# Substitutions in an antibody Fv modelled against CowN

The starting design is an antibody Fv positioned on a helix and neighbouring loops of CowN, the N₂-fixation sustaining protein of Halorhodospira halophila. All structures and outcomes here come from computational prediction, with nothing measured.

Target: MATADHEATGLDCDHAIRRLLRRIDAHIADEPRDSPVRRYLERELGGREGTEADTRLVVHAQINVVRELFERRSDADGLRLLSNIERECC

Starting design: VH: EVQLVQSGAEVKKPGSSVKVSCKASGGIFRNYAISWVRQAPGQGLEWMGVINPFNGITNYAQKFQGRVTITADESTSTAYMELSSLRSEDTAVYYCARLEYRPAEGEPGYWGQGTLVTVSS VL: NFMLTQPHSVSESPGKTVTISCTRSSGRPSFLDVQWYQQRPGSAPTTVIYEDDKRPSGVPDRFSGSIDSSSNSASLTISGLKTEDEADYYCQSRELFKHLWVFGGGTKLTVL

Folding the sequences together gives this model.
């Protein structure tokens, strides 16, 4: 667990983004191999030589696709996490 | 709670195949991917592959691609790992393990008790 | 295709604290997702840390996990060492969205 400065932030964005990525990964693992959303997110988020500075940008660019995935999977906790990240980390 | 019970030890000749079973209880079988991991005597843990019983999708470590087949039978809550063209260096304890990630609160991974496979002439 | 590097062995006295490192050879630091397993001689591995820093039910709170994103590494810290902690410890991670798992080489902990 990352330690944040007192009072400076309410949400630890790096931790929240890691939690979000774990949720996305779990959901797309259950998608069929030919699923368009699976292939898309594996391509866009599975990049290997991206810089650390790009992590928030990569996630932010995919927010609408991720929301649709969580809605289809009825992941209410994931949708809440996504909303918090969108509000406080973007 | 989740338990994984594996089939018993086997002694095999080089060039043959072995099929190890892993019966899961606790939880819903199709909700958890099952990995196979082996450990040669005195060595570390080596991941071999995984199956997602929800959709039947498998992924294998490159080292075992072409020799390993992982399957699952939802009706018996059992996963299987078959390793072909056995060599003496395949002597190891073979473990099944369930994936620890879930969309909600995560769960720790669980391991079977291990199955010793001895390959000798 | 990344590797996880652990020290081969560590030792420390009962009651003391030990830290076992796990360094990823490449990949994005913010995508670390590390599990730690304990394996006593002759036994199957058991999970002591998952999702970087979470403890399964029944694992004492003297076991803790942490991530150092600046060095692309994870640590398992065991405080108040007991002789029963003597075991091999493995870190494990994967590159998210690749569904390929990687284990560290293992660390033998000796409690003197």
């Amino acid at each position: 667990m990352a330690t944040a400065d007192h009072e400076a932030t309410g949400l630890d964005c790096d931790h929240a983004i890691r939690r979000l990525l774990r949720r996305i990964d779990a959901h797309i693992a259950d998608e069929p191999r030919d699923s368009p959303v699976r292939r898309y997110l594996e391509r866009e988020l599975g990049g290997r030589e991206g810089t650390e500075a790009d992590t928030r940008l990569v996630v932010h660019a995919q927010i609408n696709v991720v929301r649709e995935l969580f809605e289809r999977r009825s992941d209410a906790d994931g949708l809440r996490l996504l909303s918090n990240i969108e509000r406080e980390c973007c | 709670e989740v338990q994984l019970v594996q089939s018993g030890a086997e002694v095999k000749k080089p060039g043959s195949s072995v099929k190890v079973s892993c019966k899961a209880s606790g939880g819903i079988f199709r909700n958890y991917a099952i990995s196979w991991v082996r450990q040669a005597p005195g060595q570390g843990l080596e991941w071999m592959g995984v199956i997602n019983p929800f959709n039947g999708i498998t992924n294998y470590a490159q080292k075992f691609q072409g020799r390993v087949t992982i399957t699952a039978d939802e009706s018996t809550s059992t996963a299987y790992m078959e390793l072909s063209s056995l060599r003496s260096e395949d002597t190891a304890v073979y473990y099944c393990a369930r994936l620890e990630y879930r969309p909600a609160e995560g769960e720790p991974g669980y391991w079977g008790q291990g199955t010793l496979v001895t390959v000798s002439s | 295709n990344f590797m996880l590097t652990q020290p081969h062995s560590v030792s420390e006295s009962p009651g003391k604290t030990v830290t076992i490192s796990c360094t990823r050879s490449s990949g994005r630091p913010s995508f670390l997702d590390v599990q730690w397993y304990q394996q006593r001689p002759g036994s199957a591995p058991t999970t002591v840390i998952y999702e970087d820093d979470k403890r399964p039910s029944g694992v004492p709170d003297r076991f803790s996990g942490s991530i150092d994103s600046s060095s692309n590494s994870a640590s398992l810290t065991i405080s108040g060492l007991k002789t029963e902690d003597e075991a091999d410890y493995y870190c494990q991670s994967r590159e998210l969205f690749k569904h390929l798992w990687v284990f560290g080489g293992g660390t033998k902990l000796t409690v003197l």

Numbering is sequential along each chain. Heavy CDR-H2 meets target Ala29 through Arg33. Light CDR-L3 surrounds target Asp25 and lays light Phe97 on a hydrophobic patch, while light Asp33 and Asp52 pair with target Arg22. Light CDR-L1 also reaches target Thr55. Each mutant is compared with the parent, meaning the best design so far.

## 1. Heavy Phe54Arg, Ala104Glu; light Ser30Trp, Leu32Tyr

Heavy Phe54 rests on target Asp30, and heavy Ala104 has no steady contact. Light Ser30 hydrogen-bonds to target Thr55, and light Leu32 grazes target Arg18 and Arg22. Predicted affinity is about unchanged, so the parent stays.

Heavy Arg54 pairs with target Asp30 but nears Arg73. Light Trp30 adds packing on target Leu45, and light Tyr32 hydrogen-bonds to target Asp25. The pose shifts, and losses elsewhere may cancel these gains.

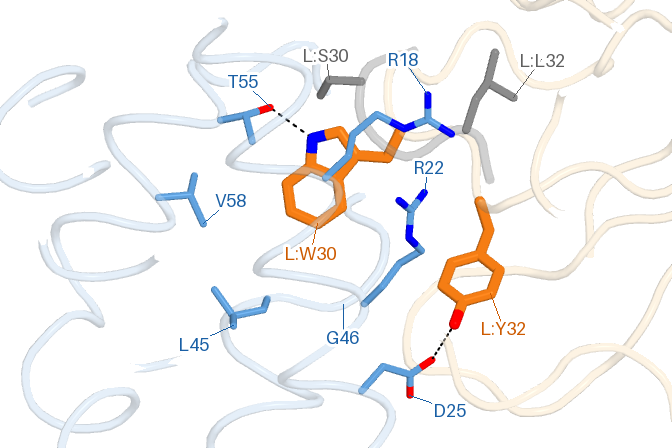
Light Ser30Trp and Leu32Tyr, with old side chains gray, new ones orange, and target residues including Arg22, Asp25 and Thr55 blue. Throughout, dashed lines are the polar contacts of just the one model drawn; the text counts only contacts that most of the models share.

## 2. Heavy Asn55Arg

Heavy Asn55 hydrogen-bonds to the backbone of target Ala29, Asp30 and Glu31. Arginine is predicted to weaken binding.

It forms a salt bridge with target Asp30 but approaches Arg73, and heavy Asn52 loses its hydrogen bonds as the pose shifts. A compact amide probably fits this helix end better than a long cation.

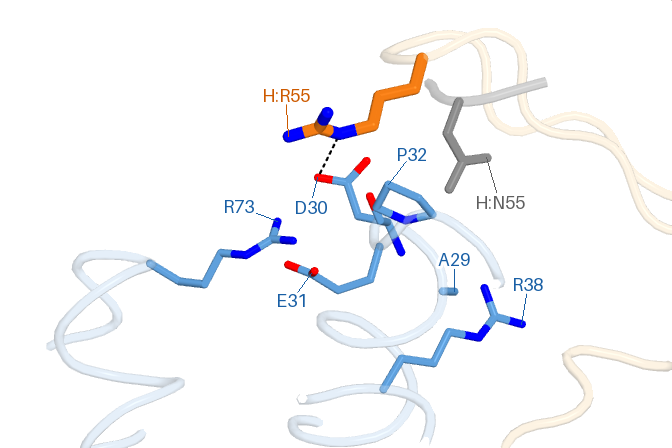
Heavy Asn55Arg beside target Ala29, Asp30, Glu31 and Arg73.

## 3. Light Ser30Gly

This substitution removes the hydroxyl that bonds to target Thr55. It is computed to be roughly neutral and is not kept.

Glycine only brushes target Arg18 and Leu21, while light Gly27 gains a backbone hydrogen bond to target Glu49. The serine's bond seems dispensable here.

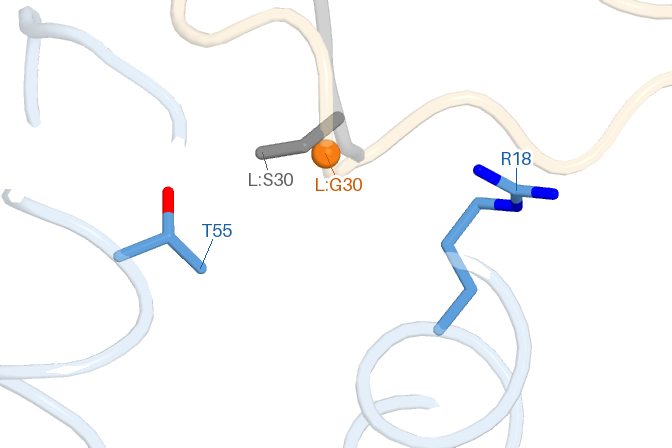
Light Ser30Gly with target Arg18 and Thr55.

## 4. Heavy Glu100Pro; light Asp33Trp, Arg94Lys, His99Gln

Heavy Glu100 has no steady contact. Light Asp33 and Arg94 form salt bridges with target Arg22 and Asp25 respectively, and light His99 contacts target Asp25 and Ala29. The combination is expected to enhance affinity and becomes the parent.

Light Trp33 lies against target Arg22, light Lys94 keeps the salt bridge, and light Gln99 makes only glancing contact. Heavy Pro100 still has no steady partner. Aromatic rings suit arginine's flat cationic group, and proline may stiffen CDR-H3, but no single substitution can take the credit.

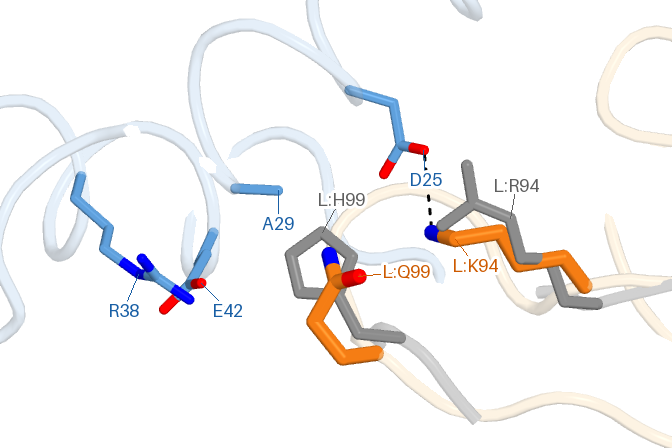
Light His99Gln and Arg94Lys near target Asp25, Ala29, Arg38 and Glu42.

## 5. Light Gln99Ala

Light Gln99 skims target Asp25, Ala29 and Arg38. With alanine, predicted affinity decreases.

Alanine makes no lasting contact, and heavy Asn55 and Ile57 lose some of theirs. Glutamine's polar reach may help seat the Fv more than its faint contacts suggest.

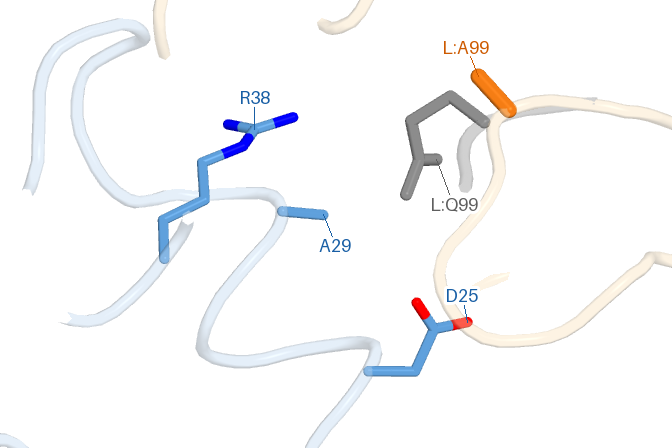
Light Gln99Ala with target Asp25, Ala29 and Arg38.

## 6. Heavy Tyr101Lys; light Arg28Ser, Leu32Ala, Trp33Ala

Heavy Tyr101 rests on target Ala29, and light Arg28 hovers near target Thr55. Light Leu32 (through its backbone) and Trp33 both engage target Arg22. Predicted binding hardly changes, and the parent is retained.

Heavy Lys101 gains a salt bridge to target Asp30, light Ser28 grazes target Glu52, and both alanines scarcely reach target Arg22. Gains and losses may be masking each other.

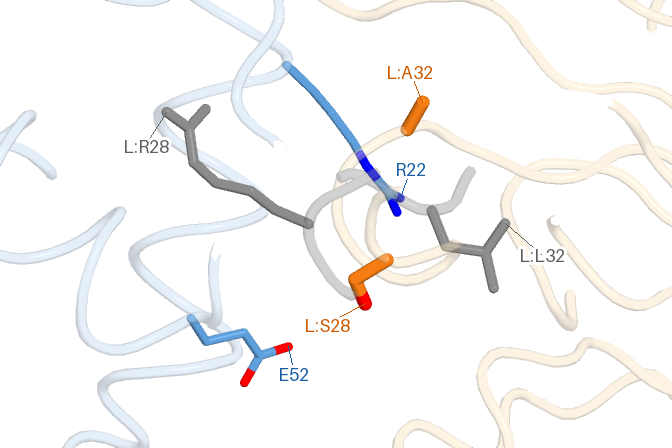
Light Arg28Ser and Leu32Ala near target Arg22 and Glu52, with the old binder laid onto the new pose.

## 7. Light Trp33Glu

Light Trp33 lies against target Arg22. The glutamate mutant is a poorer predicted binder.

It adds a salt bridge to that arginine, yet heavy Pro103 loses its packing there. Broad aromatic contact seems to serve this site better than an opposite charge, which is costly to strip of water.

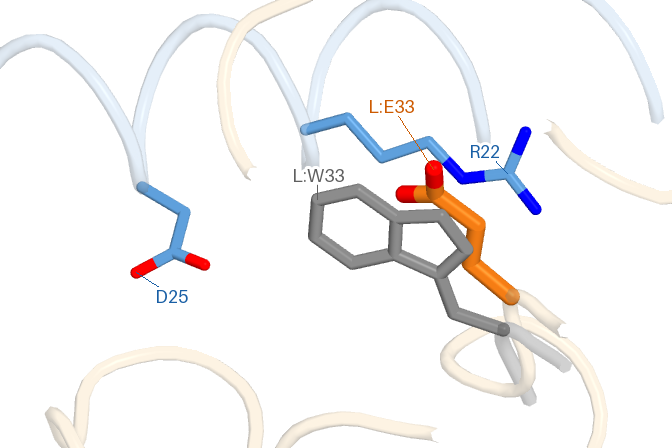
Light Trp33Glu beside target Arg22 and Asp25.

## 8. Light Arg28Ser

Light Arg28 makes only marginal contact with target Leu45, Gly47, Thr51, Thr55 and Val58. Serine is computed to be slightly favorable and is carried forward.

It hydrogen-bonds to target Thr55, while light Phe31 gains packing on target Arg48 and light Ser69 bonds to target Glu52. The smaller residue probably lets CDR-L1 settle against this target loop.

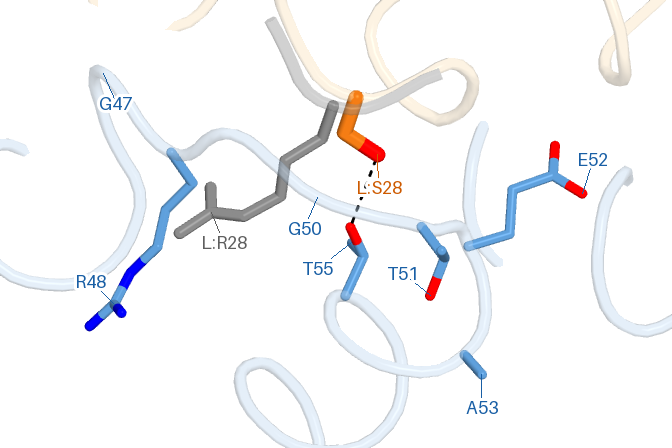
Light Arg28Ser with target Arg48, Glu52 and Thr55.

## 9. Light Phe97Arg

Light Phe97 nestles among target Leu21, Ile24, Asp25, Ile28, Glu42, Leu45 and Gly46, and its backbone bonds to target Asp25. Predicted affinity decreases sharply.

No reliable pose emerges, so new contacts cannot be assigned. Placing a charge in this largely hydrophobic patch probably removes a central anchor.

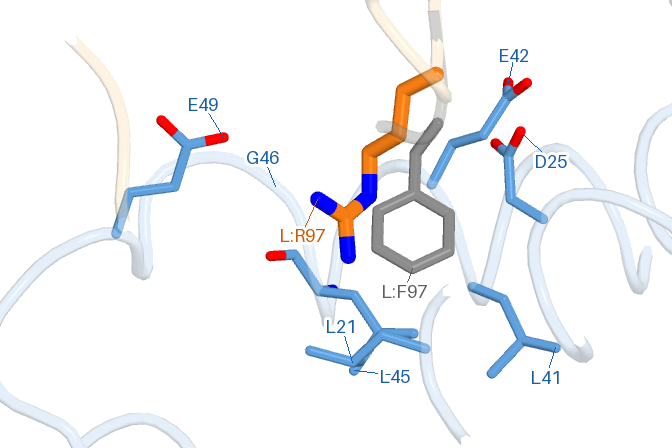
Light Phe97Arg with target Leu21, Asp25, Glu42 and Leu45.

## 10. Light Gly27Arg, Trp33Tyr, Glu51Lys, Phe97Arg

Light Gly27 brushes target Arg48 and Glu49. Light Trp33 covers target Arg22, which light Glu51 just reaches, and light Phe97 fills the hydrophobic patch. This set is computed to be strongly unfavorable.

Again the Fv cannot be placed with confidence. Light Phe97Arg did that alone, so little can be concluded about the other substitutions.

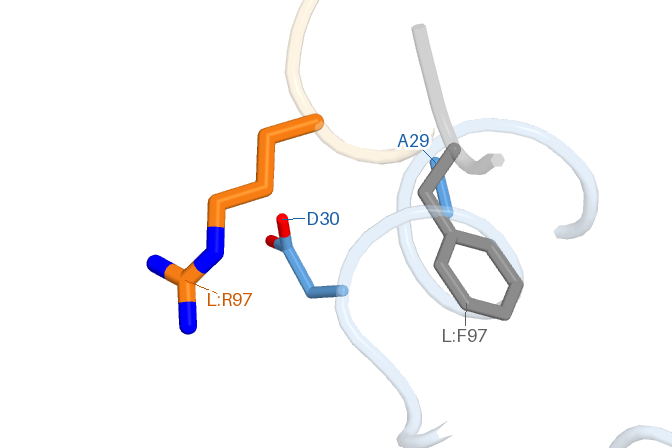
Light Phe97Arg near target Ala29 and Asp30, with the old binder laid onto the new pose.

## 11. Light Gly27Asn

Light Gly27 sits at the edge of target Arg48 and Glu49. Asparagine is expected to reduce affinity.

It barely reaches target Glu49 and Gly50. Light Ser26 and Ser28 gain contact with target Glu49, but light Ser28 and Ser30 let go of target Thr55. Glycine may permit a loop shape that asparagine disturbs.

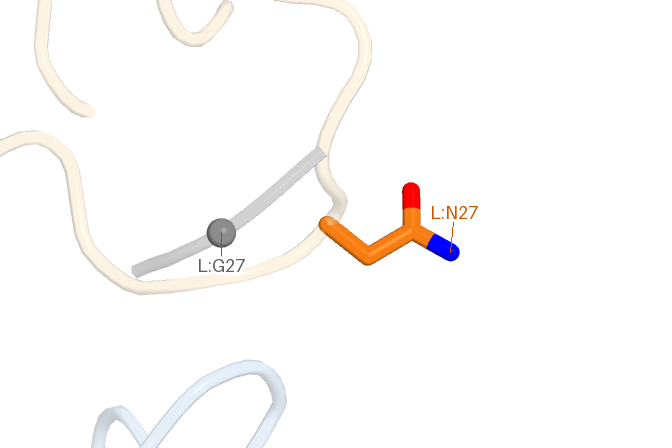
Light Gly27Asn, with the old binder laid onto the new pose and no target residue close enough to draw.

## 12. Light Val34Ala

Light Val34, in CDR-L1, has no steady contact with CowN. Predicted affinity increases slightly, and this mutant becomes the parent.

Alanine has no steady contact either, so the interface does not explain the result. A small adjustment beneath the loop is one possibility.

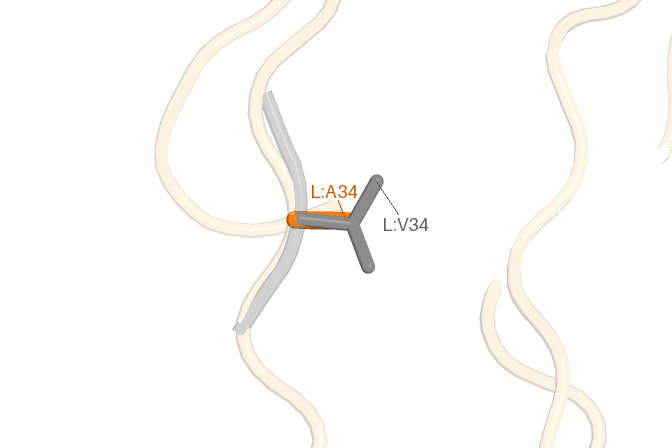
Light Val34Ala, with no target residue close enough to draw.

## 13. Heavy Tyr101Lys

In this parent, heavy Tyr101 rests on target Ala29 and hydrogen-bonds to target Asp30. Lysine leaves predicted affinity about level and is not adopted.

It forms a salt bridge with target Asp30, while heavy Arg102 comes near the like-charged target Arg73. The old and new interactions appear to be of similar worth.

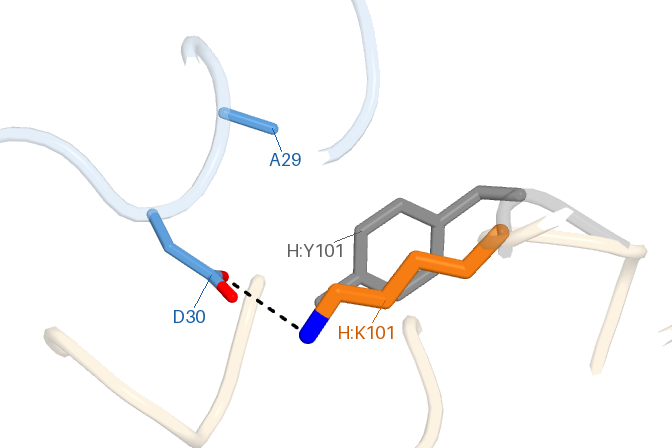
Heavy Tyr101Lys beside target Ala29 and Asp30.

## 14. Light Ser28Arg

Light Ser28 hydrogen-bonds to target Thr55 and, backbone to backbone, to target Arg48. Restoring arginine is predicted to weaken binding greatly.

Arginine lies along target Gly47 to Glu49 and pairs with target Glu52, but light Gly27 and the distant heavy Asn55 and Thr58 lose hydrogen bonds. Its bulk may disturb how the whole Fv sits. The direction agrees with mutant 8, although the contacts do not clearly explain the much larger effect.

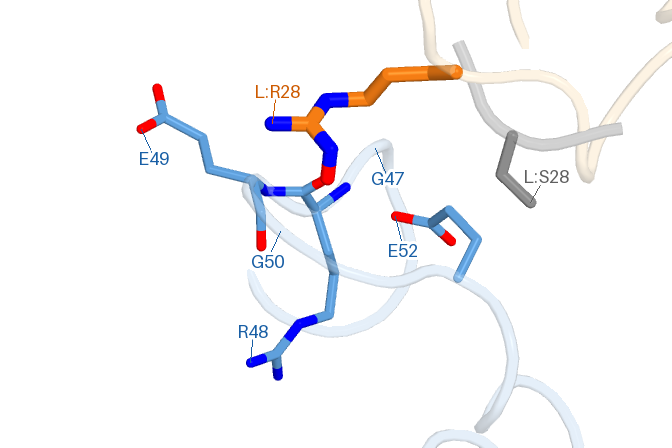
Light Ser28Arg near target Arg48, Glu49 and Glu52, with the old binder laid onto the new pose.

## 15. Heavy Arg102Phe; light Phe31Tyr, Leu32Ala, Trp33Ala

Heavy Arg102 pairs with target Asp30, light Phe31 touches target Leu21 and Arg48, and light Leu32 and Trp33 hold target Arg22. The mutant is a far poorer predicted binder.

Heavy Phe102 lies on target Arg23, Ala26 and His27. Light Tyr31 keeps target Leu21 but loses Arg48, and both alanines still contact target Arg22. Losing the salt bridge and some CDR-H2 hydrogen bonds may matter. The same alanines were tolerated within mutant 6, so the cause cannot be singled out.

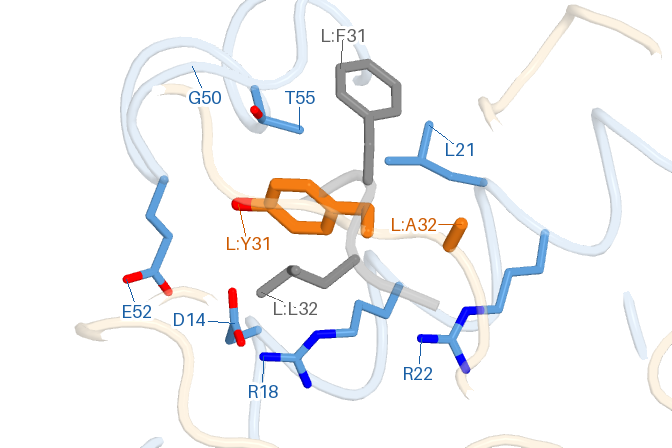
Light Phe31Tyr and Leu32Ala with target Arg18, Leu21, Arg22 and Thr55.

## The best design and what CowN wants

Mutant 12 is the best overall, a far better predicted binder than the start, with a confidently modelled interface. It carries heavy Glu100Pro and light Arg28Ser, Asp33Trp, Val34Ala, Arg94Lys and His99Gln.

Final design: VH: EVQLVQSGAEVKKPGSSVKVSCKASGGIFRNYAISWVRQAPGQGLEWMGVINPFNGITNYAQKFQGRVTITADESTSTAYMELSSLRSEDTAVYYCARLPYRPAEGEPGYWGQGTLVTVSS VL: NFMLTQPHSVSESPGKTVTISCTRSSGSPSFLWAQWYQQRPGSAPTTVIYEDDKRPSGVPDRFSGSIDSSSNSASLTISGLKTEDEADYYCQSKELFKQLWVFGGGTKLTVL

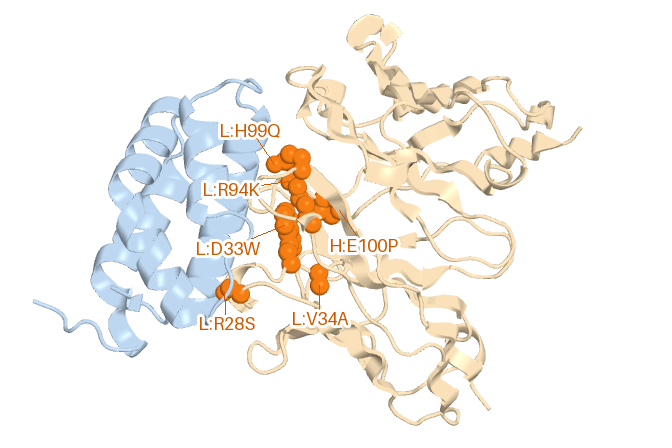
The final complex, with the target pale blue, the binder pale orange and side chains that differ from the start as orange spheres.

The predictions favor a hydrophobic anchor, light Phe97, on the patch formed by target Leu21, Ile24, Ile28 and Leu45. Beside it, target Asp25 takes polar partners: a salt bridge from light Lys94 and, in the final model, a hydrogen bond from light Gln99. Against target Arg22, tryptophan is preferred to glutamate at light position 33.

Near target Arg48 to Thr55, small residues are favored at light Gly27 and Ser28, and light Ala34 helps slightly without steady target contact. At the helix end around target Asp30, the predictions favor heavy Asn55's compact amide, while heavy position 101 accepts tyrosine or lysine.

They argue against arginine at light 97, light 28 or heavy 55, asparagine at light 27, and trimming light 99 to alanine. An added salt bridge is a poor guide on this surface: no single substitution that creates one improves predicted affinity.